Engineer: The target is an acetyltransferase family protein from Corynebacterium: MTNFQWRPATDSDRPFIAWMDELTETFGDESQPLPEDYVVTRRQYVDQWDASQGGVILFATSLDDADLESLSSDMTRTDPFEPRVSREVAYSAAAIKAEWLERGDSSSSEECEGYEVPVGAAWLRTFTKDDPGYGFVENGIPEVAIALRPGVVGRRLSQPMIAGLLEYARELGYPGVSLAVHDANPRAAKAYVKAGFELVGRSSFPDHDVMVVRF

The starting minibinder is: RREIDADRDELDEDESEEDLVDDLVDEFVYTRARGADGGAAERFRERQRRAEAEARAEVRRRRRA

In silico complex, binder last:
């Protein structure tokens, strides 16, 4: 049976976060083109992110056959800014498993642990009033961006992932976390209320509400 | 490394229908979005409505059994 865990994000997770950020931009639908000015939000939420600002990576272990299949066939877009990065090579569960087996098979009799497949991210940006994000509230309160990869949609991972992100944000000493949610996504807004966020106003960017949780 | 408790197959009989539907449909958790054209938001909203209807039907099926 597939197990799910989360861990703190590191700077080496930025290519995965780049994929997750594209998913936010298109409502999780890779068949939709990215906006023509996506370079702007890519800079804000990915290029300017680093691990010291915080984030969590949700990952799968001990994958059963069904999850191995769904997490090997759920990516279709190439990173438009880093085209030499192959998402299939890096994030396909089958490819990760194959590389893990090849290393263990070729080199030793040592027992190999397992392999880890990233499935979602929640990451924090410390915006400022002079360079705000969509969900900016005030200096000192970071904004979170959140996505799950398509292969794990419908697995009830959202609430545990949000809880893990908030736990980690507290450990880092932040006084709260904010987010922006698009008007077309009332399901997410409802999930954020369940996780403890409150509506606090409209974004300075079109079509979004801003929500915040304070610790 | 922190484990999470996910992938629950059975629905809690003590929860309201709406809470159970929320559990089944919570995978639409994305923050900001824009889409490339004016139809993207509406297509996403229709996807949500379909998922809600399917979840509600599923909850009702389980309670009849």
């Amino acid at each position: 049976m597939t197990n799910f865990q989360w861990r703190p994000a590191t700077d080496s997770d930025r290519p995965f976060i780049a994929w997750m950020d594209e998913l936010t931009e298109t409502f999780g639908d890779e068949s939709q083109p990215l906006p023509e000015d996506y370079v702007v939000t890519r800079r804000q939420y990915v290029d300017q992110w680093d691990a010291s600002q915080g984030g969590v990576i949700l990952f799968a272990t001990s994958l059963d056959d069904a999850d191995l299949e769904s997490l090997s066939s759920d990516m279709t877009r190439t990173d438009p800014f880093e085209p030499r990065v192959s998402r299939e090579v890096a994030y396909s569960a089958a490819a990760i498993k194959a590389e893990w087996l090849e290393r263990g098979d070729s080199s030793s009799s040592e027992e190999c642990e397992g392999y880890e497949v990233p499935v979602g991210a929640a990451w924090l940006r410390t915006f400022t009033k002079d360079d705000p994000g969509y969900g900016f509230v005030e200096n000192g309160i970071p904004e979170v961006a959140i996505a799950l990869r398509p292969g794990v949609v419908g697995r009830r991972l959202s609430q545990p992932m949000i809880a893990g992100l908030l736990e980690y944000a507290r450990e880092l000493g932040y006084p709260g976390v904010s987010l922006a949610v698009h008007d077309a996504n009332p399901r997410a807004a409802k999930a954020y209320v369940k996780a403890g966020f409150e509506l606090v106003g409209r974004s300075s960017f079109p079509d979004h509400d801003v929500m915040v949780v304070r610790f | 490394r922190r484990e999470i408790d996910a992938d629950r197959d059975e629905l809690d009989e003590d929860e309201s229908e709406e809470d159970l539907v929320d559990d089944l449909v919570d995978e639409f958790v994305y923050t900001r979005a824009r889409g490339a054209d004016g139809g993207a938001a509406e297509r996403f909203r229709e996807r949500q409505r379909r998922a809600e209807a399917e979840a509600r039907a599923e909850v009702r099926r389980r309670r009849r059994a």

Analyst: All structures and outcomes here are computed predictions, with no binding measurements behind them.

Engineer: The first round makes D7→S, D19→E, E27→G and R34→P in the binder. What do they replace, and what happens?

Analyst: D7 pairs with target R155, D19 has no lasting contact, E27 rests on target V153 and G154, and R34 forms salt bridges with target E25 and D37. The variant ranks about level with the start, which stays the current lead. Those salt bridges vanish, while the G27 backbone hydrogen-bonds to target S158, so gains and losses may cancel.

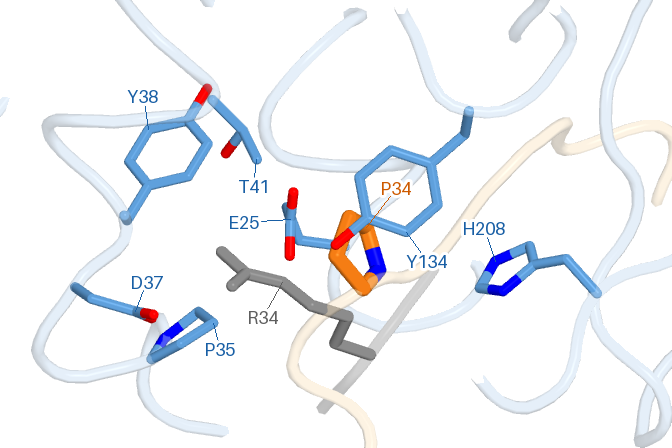
R34→P near target E25, T41 and Y134, with the old side chain gray, the new one orange and target residues blue. The close-ups each come from a single predicted structure, whose polar contacts are dashed; the discussion ignores those that don't recur across predictions.

Engineer: What about V25→A, beside target R187, with R34→F, replacing that salt-bridging arginine?

Analyst: Predicted binding is essentially unchanged, so neither is kept. A25 still touches target R187, and F34 lies against target Y45, Y134, F205 and H208. Aromatic packing may make up for the lost charge pairs.

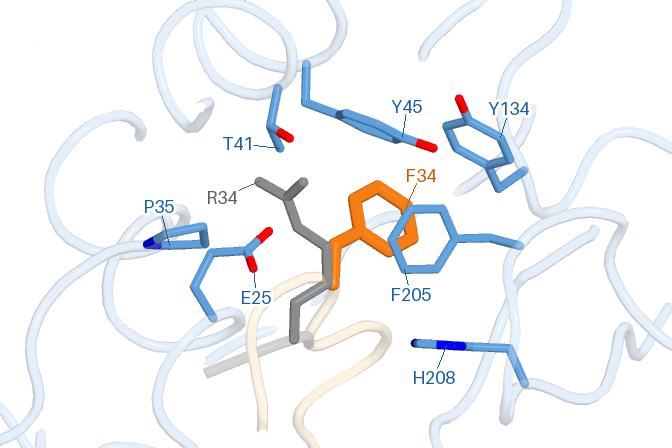
R34→F among target Y45, Y134, F205 and H208.

Engineer: Next come E27→S, A36→M, F44→R and R62→D. On the target, the old residues meet V153 and G154, P33, F27 and N185, and the like-charged R156, respectively.

Analyst: This design ranks far lower and is dropped. It has no reliable modelled placement, so contacts cannot explain the result or single out a substitution.

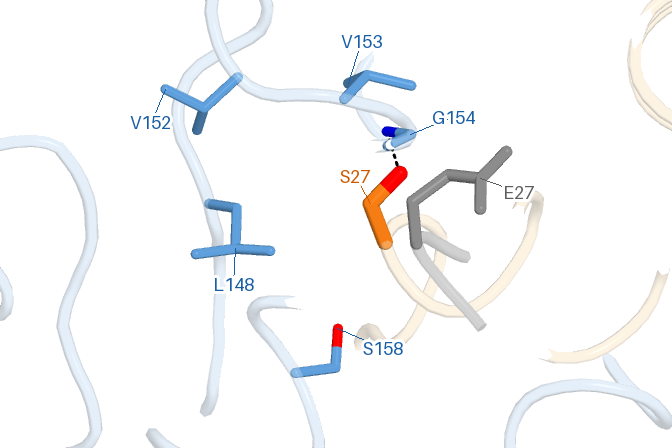
E27→S with target V153, G154 and S158.

Engineer: Suppose E27→G comes with R45→L, where the arginine lies against target A184 and P186?

Analyst: The pair is predicted to bind better and becomes the current lead. L45 keeps those contacts, G27 hydrogen-bonds to target S158, and binder D26 gains bonds to the backbone of target G154 and R156. Glycine may let the loop settle, and leucine may suit the nonpolar patch, but their contributions aren't separated.

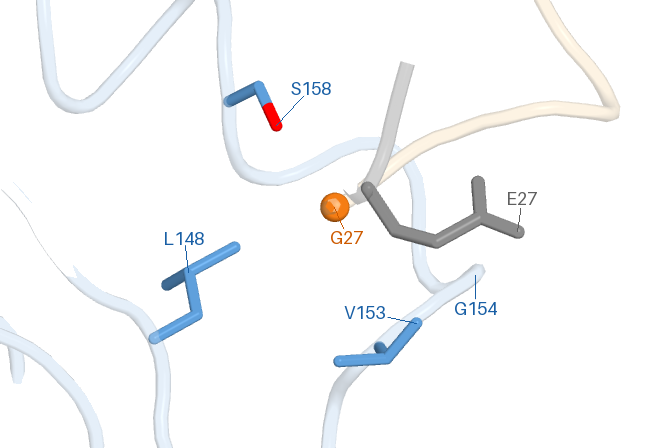
E27→G beside target L148, V153, G154 and S158.

Engineer: How do I4→K, D22→E, V25→E and A40→Q fare?

Analyst: I4 nestles among target F4, L58 and P160, D22 pairs with target R187 and K190, V25 touches that same R187, and A40 grazes target F27 and Q32. The variant underperforms the current lead in silico. Binder E22 and E25 pair with target K194 and Q40 meets target Q32, but K4 holds no stable contact. Putting a charge on a hydrophobic patch plausibly loosens the binder's N-terminus.

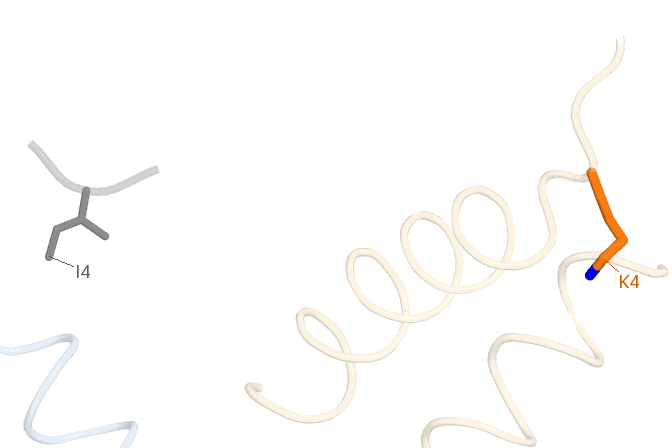
I4→K, with the old binder overlaid on the new pose and no target residue near enough to draw.

Engineer: Now take D23→E, R34→I, A40→L and R43→E. D23 pairs with target K194, R34 with target D37, A40 skims target F27, and R43 hydrogen-bonds to target Q32.

Analyst: This is expected to be a stronger binder, and all four substitutions enter the current lead. E23 switches to target R156, I34 sits against target T41 and Y134, L40 covers target F27 and Q32, and E43 retains the hydrogen bond. Added nonpolar packing may help, though no substitution can be credited alone.

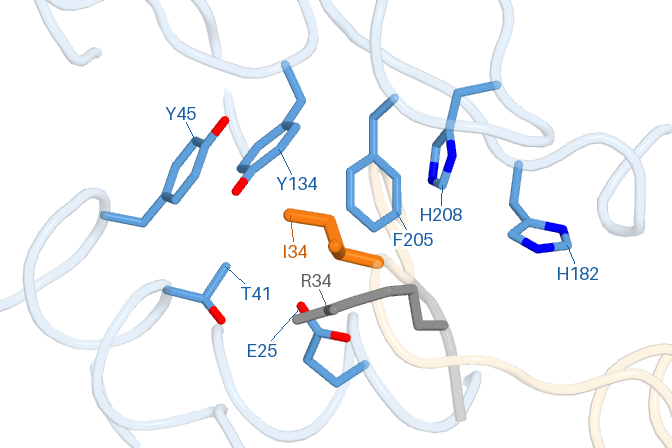
R34→I near target E25, T41 and Y134.

Engineer: What of F28→M and F44→H? F28 touches target V153 and R187, and F44 touches target F27 and N185.

Analyst: Together they are predicted to bind more weakly. M28 loses target V153, while H44 keeps its neighbours and adds a hydrogen bond to target N185. That bond may not repay the loss of hydrophobic surface.

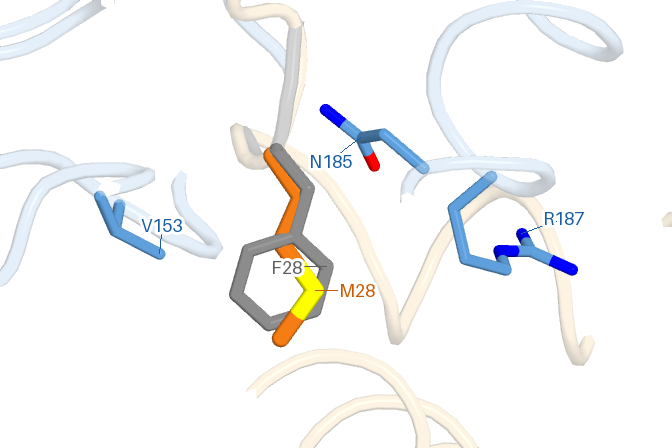
F28→M beside target V153, N185 and R187.

Engineer: Consider I4→F, V25→L, Y30→F and A33→S.

Analyst: I4 occupies its hydrophobic patch and V25 adjoins target R187. Y30 lies among target L23, T24, F27 and A147, and A33 against target E25, F27 and H182. The result ranks far lower. F30 packs similarly but loses a backbone bond to target N185, S33 bonds to the target backbone but leaves H182, and binder F4 and L25 keep their sites. Binder D26 also loses hydrogen bonds, suggesting a disturbed loop.

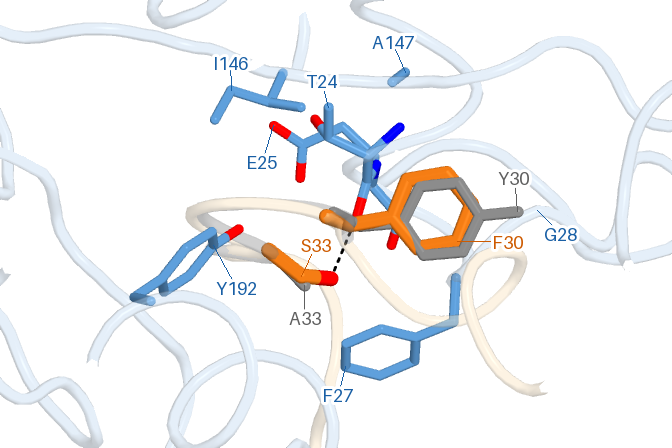
Y30→F and A33→S near target T24, E25, F27 and Y192.

Engineer: And Y30→F and A33→S alongside I34→R and Q48→E? I34 touches target T41 and Y134, while Q48 bonds to the backbone of target A184 and R187.

Analyst: That combination is predicted to bind much worse. R34 regains its salt bridges, but E48 loses those backbone bonds, and F30 and S33 again give up target N185 and H182. The shared pair is a likely cause, although it is never isolated.

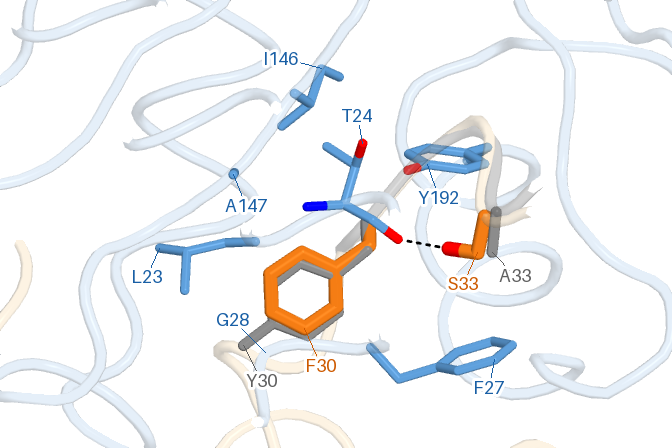
Y30→F and A33→S with target L23, T24, F27 and A147.

Engineer: This round joins T31→V to F44→H. T31 hydrogen-bonds to the backbone of target I146, and F44 leans on target F27.

Analyst: A weaker binder is expected. V31 still packs there and gains a backbone bond to target V181, but lacks threonine's hydroxyl. H44 again bonds to target N185. Either the missing hydroxyl or the more polar ring could be responsible.

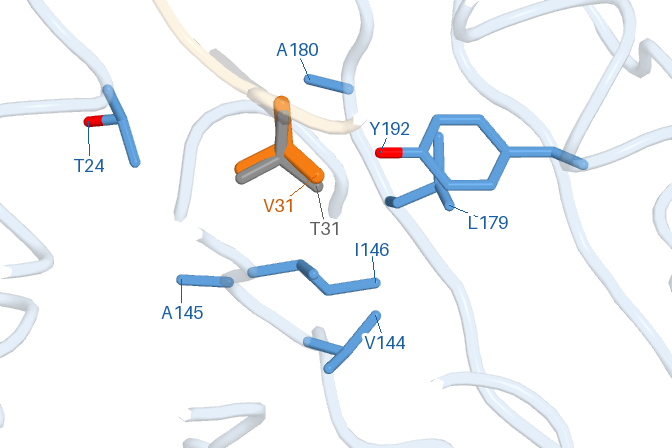
T31→V among target A145, I146 and Y192.

Engineer: What if V25→A accompanies F28→M? Both old residues touch target R187.

Analyst: The ranking hardly moves, and the current lead stands. A25 adds a backbone bond to target R187, while M28 keeps its bond to target N185 but packs less. Methionine seems tolerable, which points toward F44→H in their earlier pairing, unless A25 compensates here.

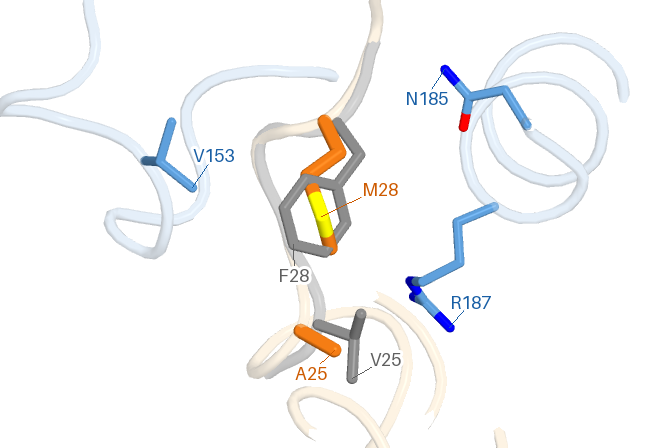
F28→M and V25→A beside target V153, N185 and R187.

Engineer: How about R2→L and E3→V? R2 holds target W6 and pairs with target E167 and E171, and E3 touches target Q5.

Analyst: They perform about the same in silico and aren't adopted. L2 only brushes target F4, Q5 and W6, while V3 keeps its neighbour. The arginine's salt bridges appear dispensable, perhaps because water competes for them.

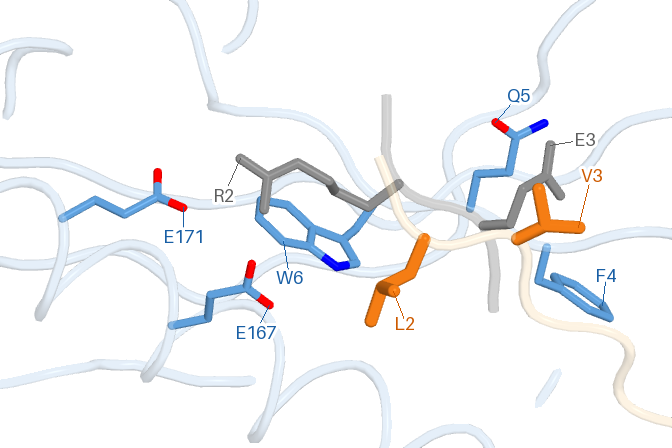
R2→L and E3→V near target Q5, W6, E167 and E171.

Engineer: Next are Y30→M and A33→N, where both old residues contact target F27.

Analyst: The design is predicted to bind worse. M30 loses target L23, A147 and the bond to N185, whereas N33 retains alanine's contacts. Methionine may fill the ring's site poorly, though asparagine could also strain the loop.

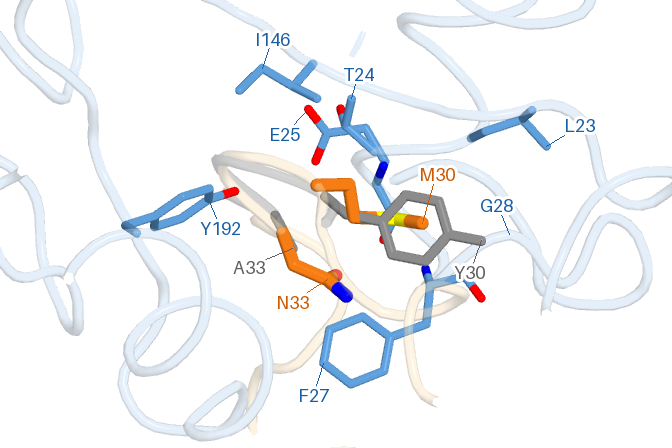
Y30→M and A33→N with target L23, T24, E25 and F27.

Engineer: What follows from I4→V, E23→D, G27→D and I34→R? Their present target partners include L58, R156, S158 and Y134, respectively.

Analyst: The set ranks lower. V4 loses target L58, D23 returns to target K194, and R34 pairs with target D37. D27 hydrogen-bonds along target G154 through S158, but binder D26 loses its hold on G154. The neighbouring aspartates may compete for one site.

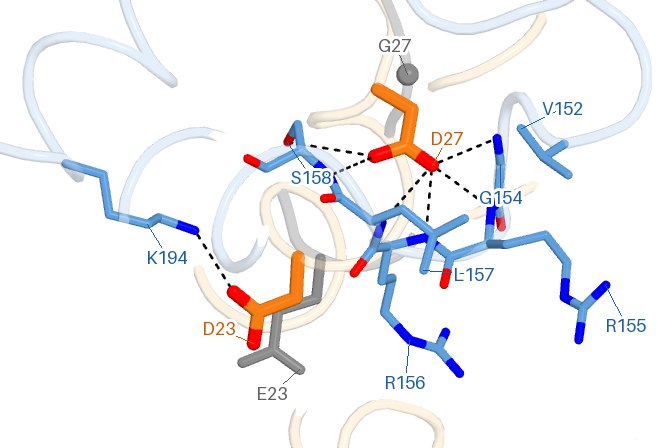
G27→D and E23→D near target G154, R156, S158 and K194.

Engineer: Then R2→K, E3→Y, E23→Y and V25→I? R2 pairs with target E167 and E171, and E23 with target R156, while E3 and V25 touch target Q5 and R187.

Analyst: This variant underperforms by a wide margin in silico. K2 loses target E171, Y23 trades its salt bridge for packing, and Y3 and I25 keep their partners. Binder V29 also loses target L148 and a bond to Y192. Removing the charge at 23 may shift the loop, but the contacts don't clearly explain so large a drop.

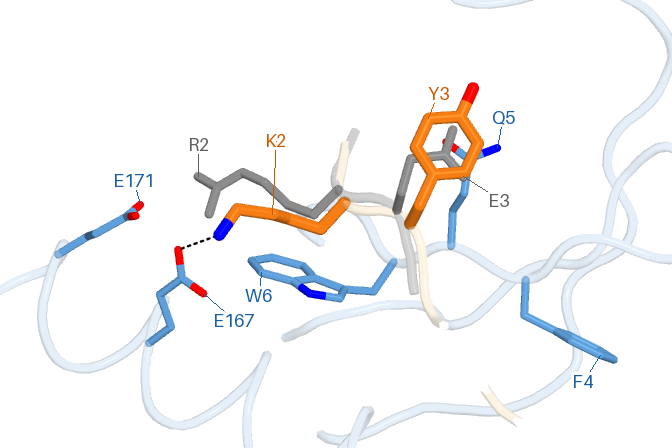
R2→K and E3→Y beside target Q5, W6, E167 and E171.

Engineer: And D9→P with F44→V? The D9 backbone bonds to target R156, and F44 rests against target F27 and N185.

Analyst: It is predicted to bind far more weakly. P9 preserves the bond, while V44 reaches only target F27. Valine is probably too small and favours helices less, though proline could also restrict its own loop.

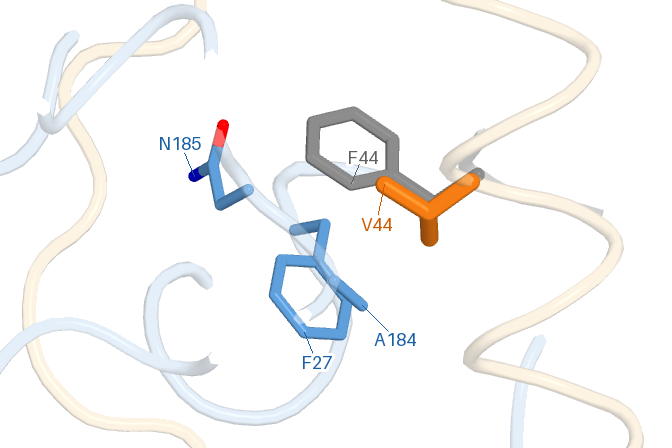
F44→V near target F27, A184 and N185.

Engineer: Which design is best overall?

Analyst: The one from round six, which ranks far higher than the start and has a confidently predicted interface. It carries D23→E, E27→G, R34→I, A40→L, R43→E and R45→L: RREIDADRDELDEDESEEDLVDELVDGFVYTRAIGADGGLAEEFLERQRRAEAEARAEVRRRRRA

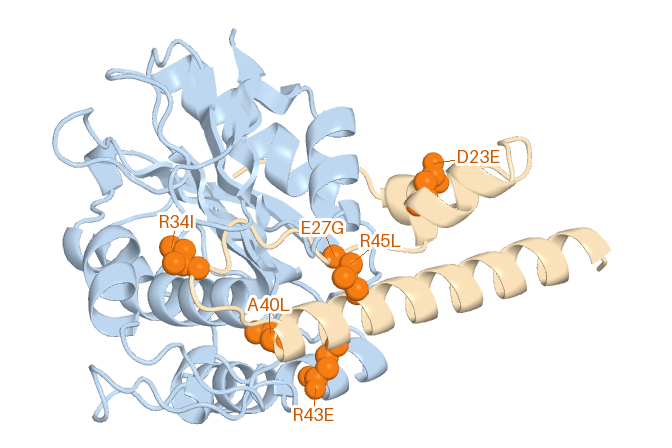
The final complex, with the target pale blue, the binder pale orange and side chains changed from the start as orange spheres.

Engineer: So what does this target want from a binder?

Analyst: The predictions favor a closely fitted central loop. Binder D26 bonds along target G154 to S158, with flexible glycine beside it at 27. V29 and Y30 supply packing, T31 offers a hydroxyl to the target backbone, R32 pairs with target D21 and E25, and A33 stays small. Around that loop, they favor hydrophobic I4, glutamate at 23 facing target R156, L40 and F44 against target F27, L45 beside target P186, and Q48 as a hydrogen-bond donor. Position 34 appears not to need a charge, and positions 2 and 3 tolerate nonpolar replacements.

Because substitutions always come in groups, the cautions are inferences. The predictions argue against a charge at binder position 4, aspartate at 27, replacing Y30 and A33 together, and a small or polar residue at 44.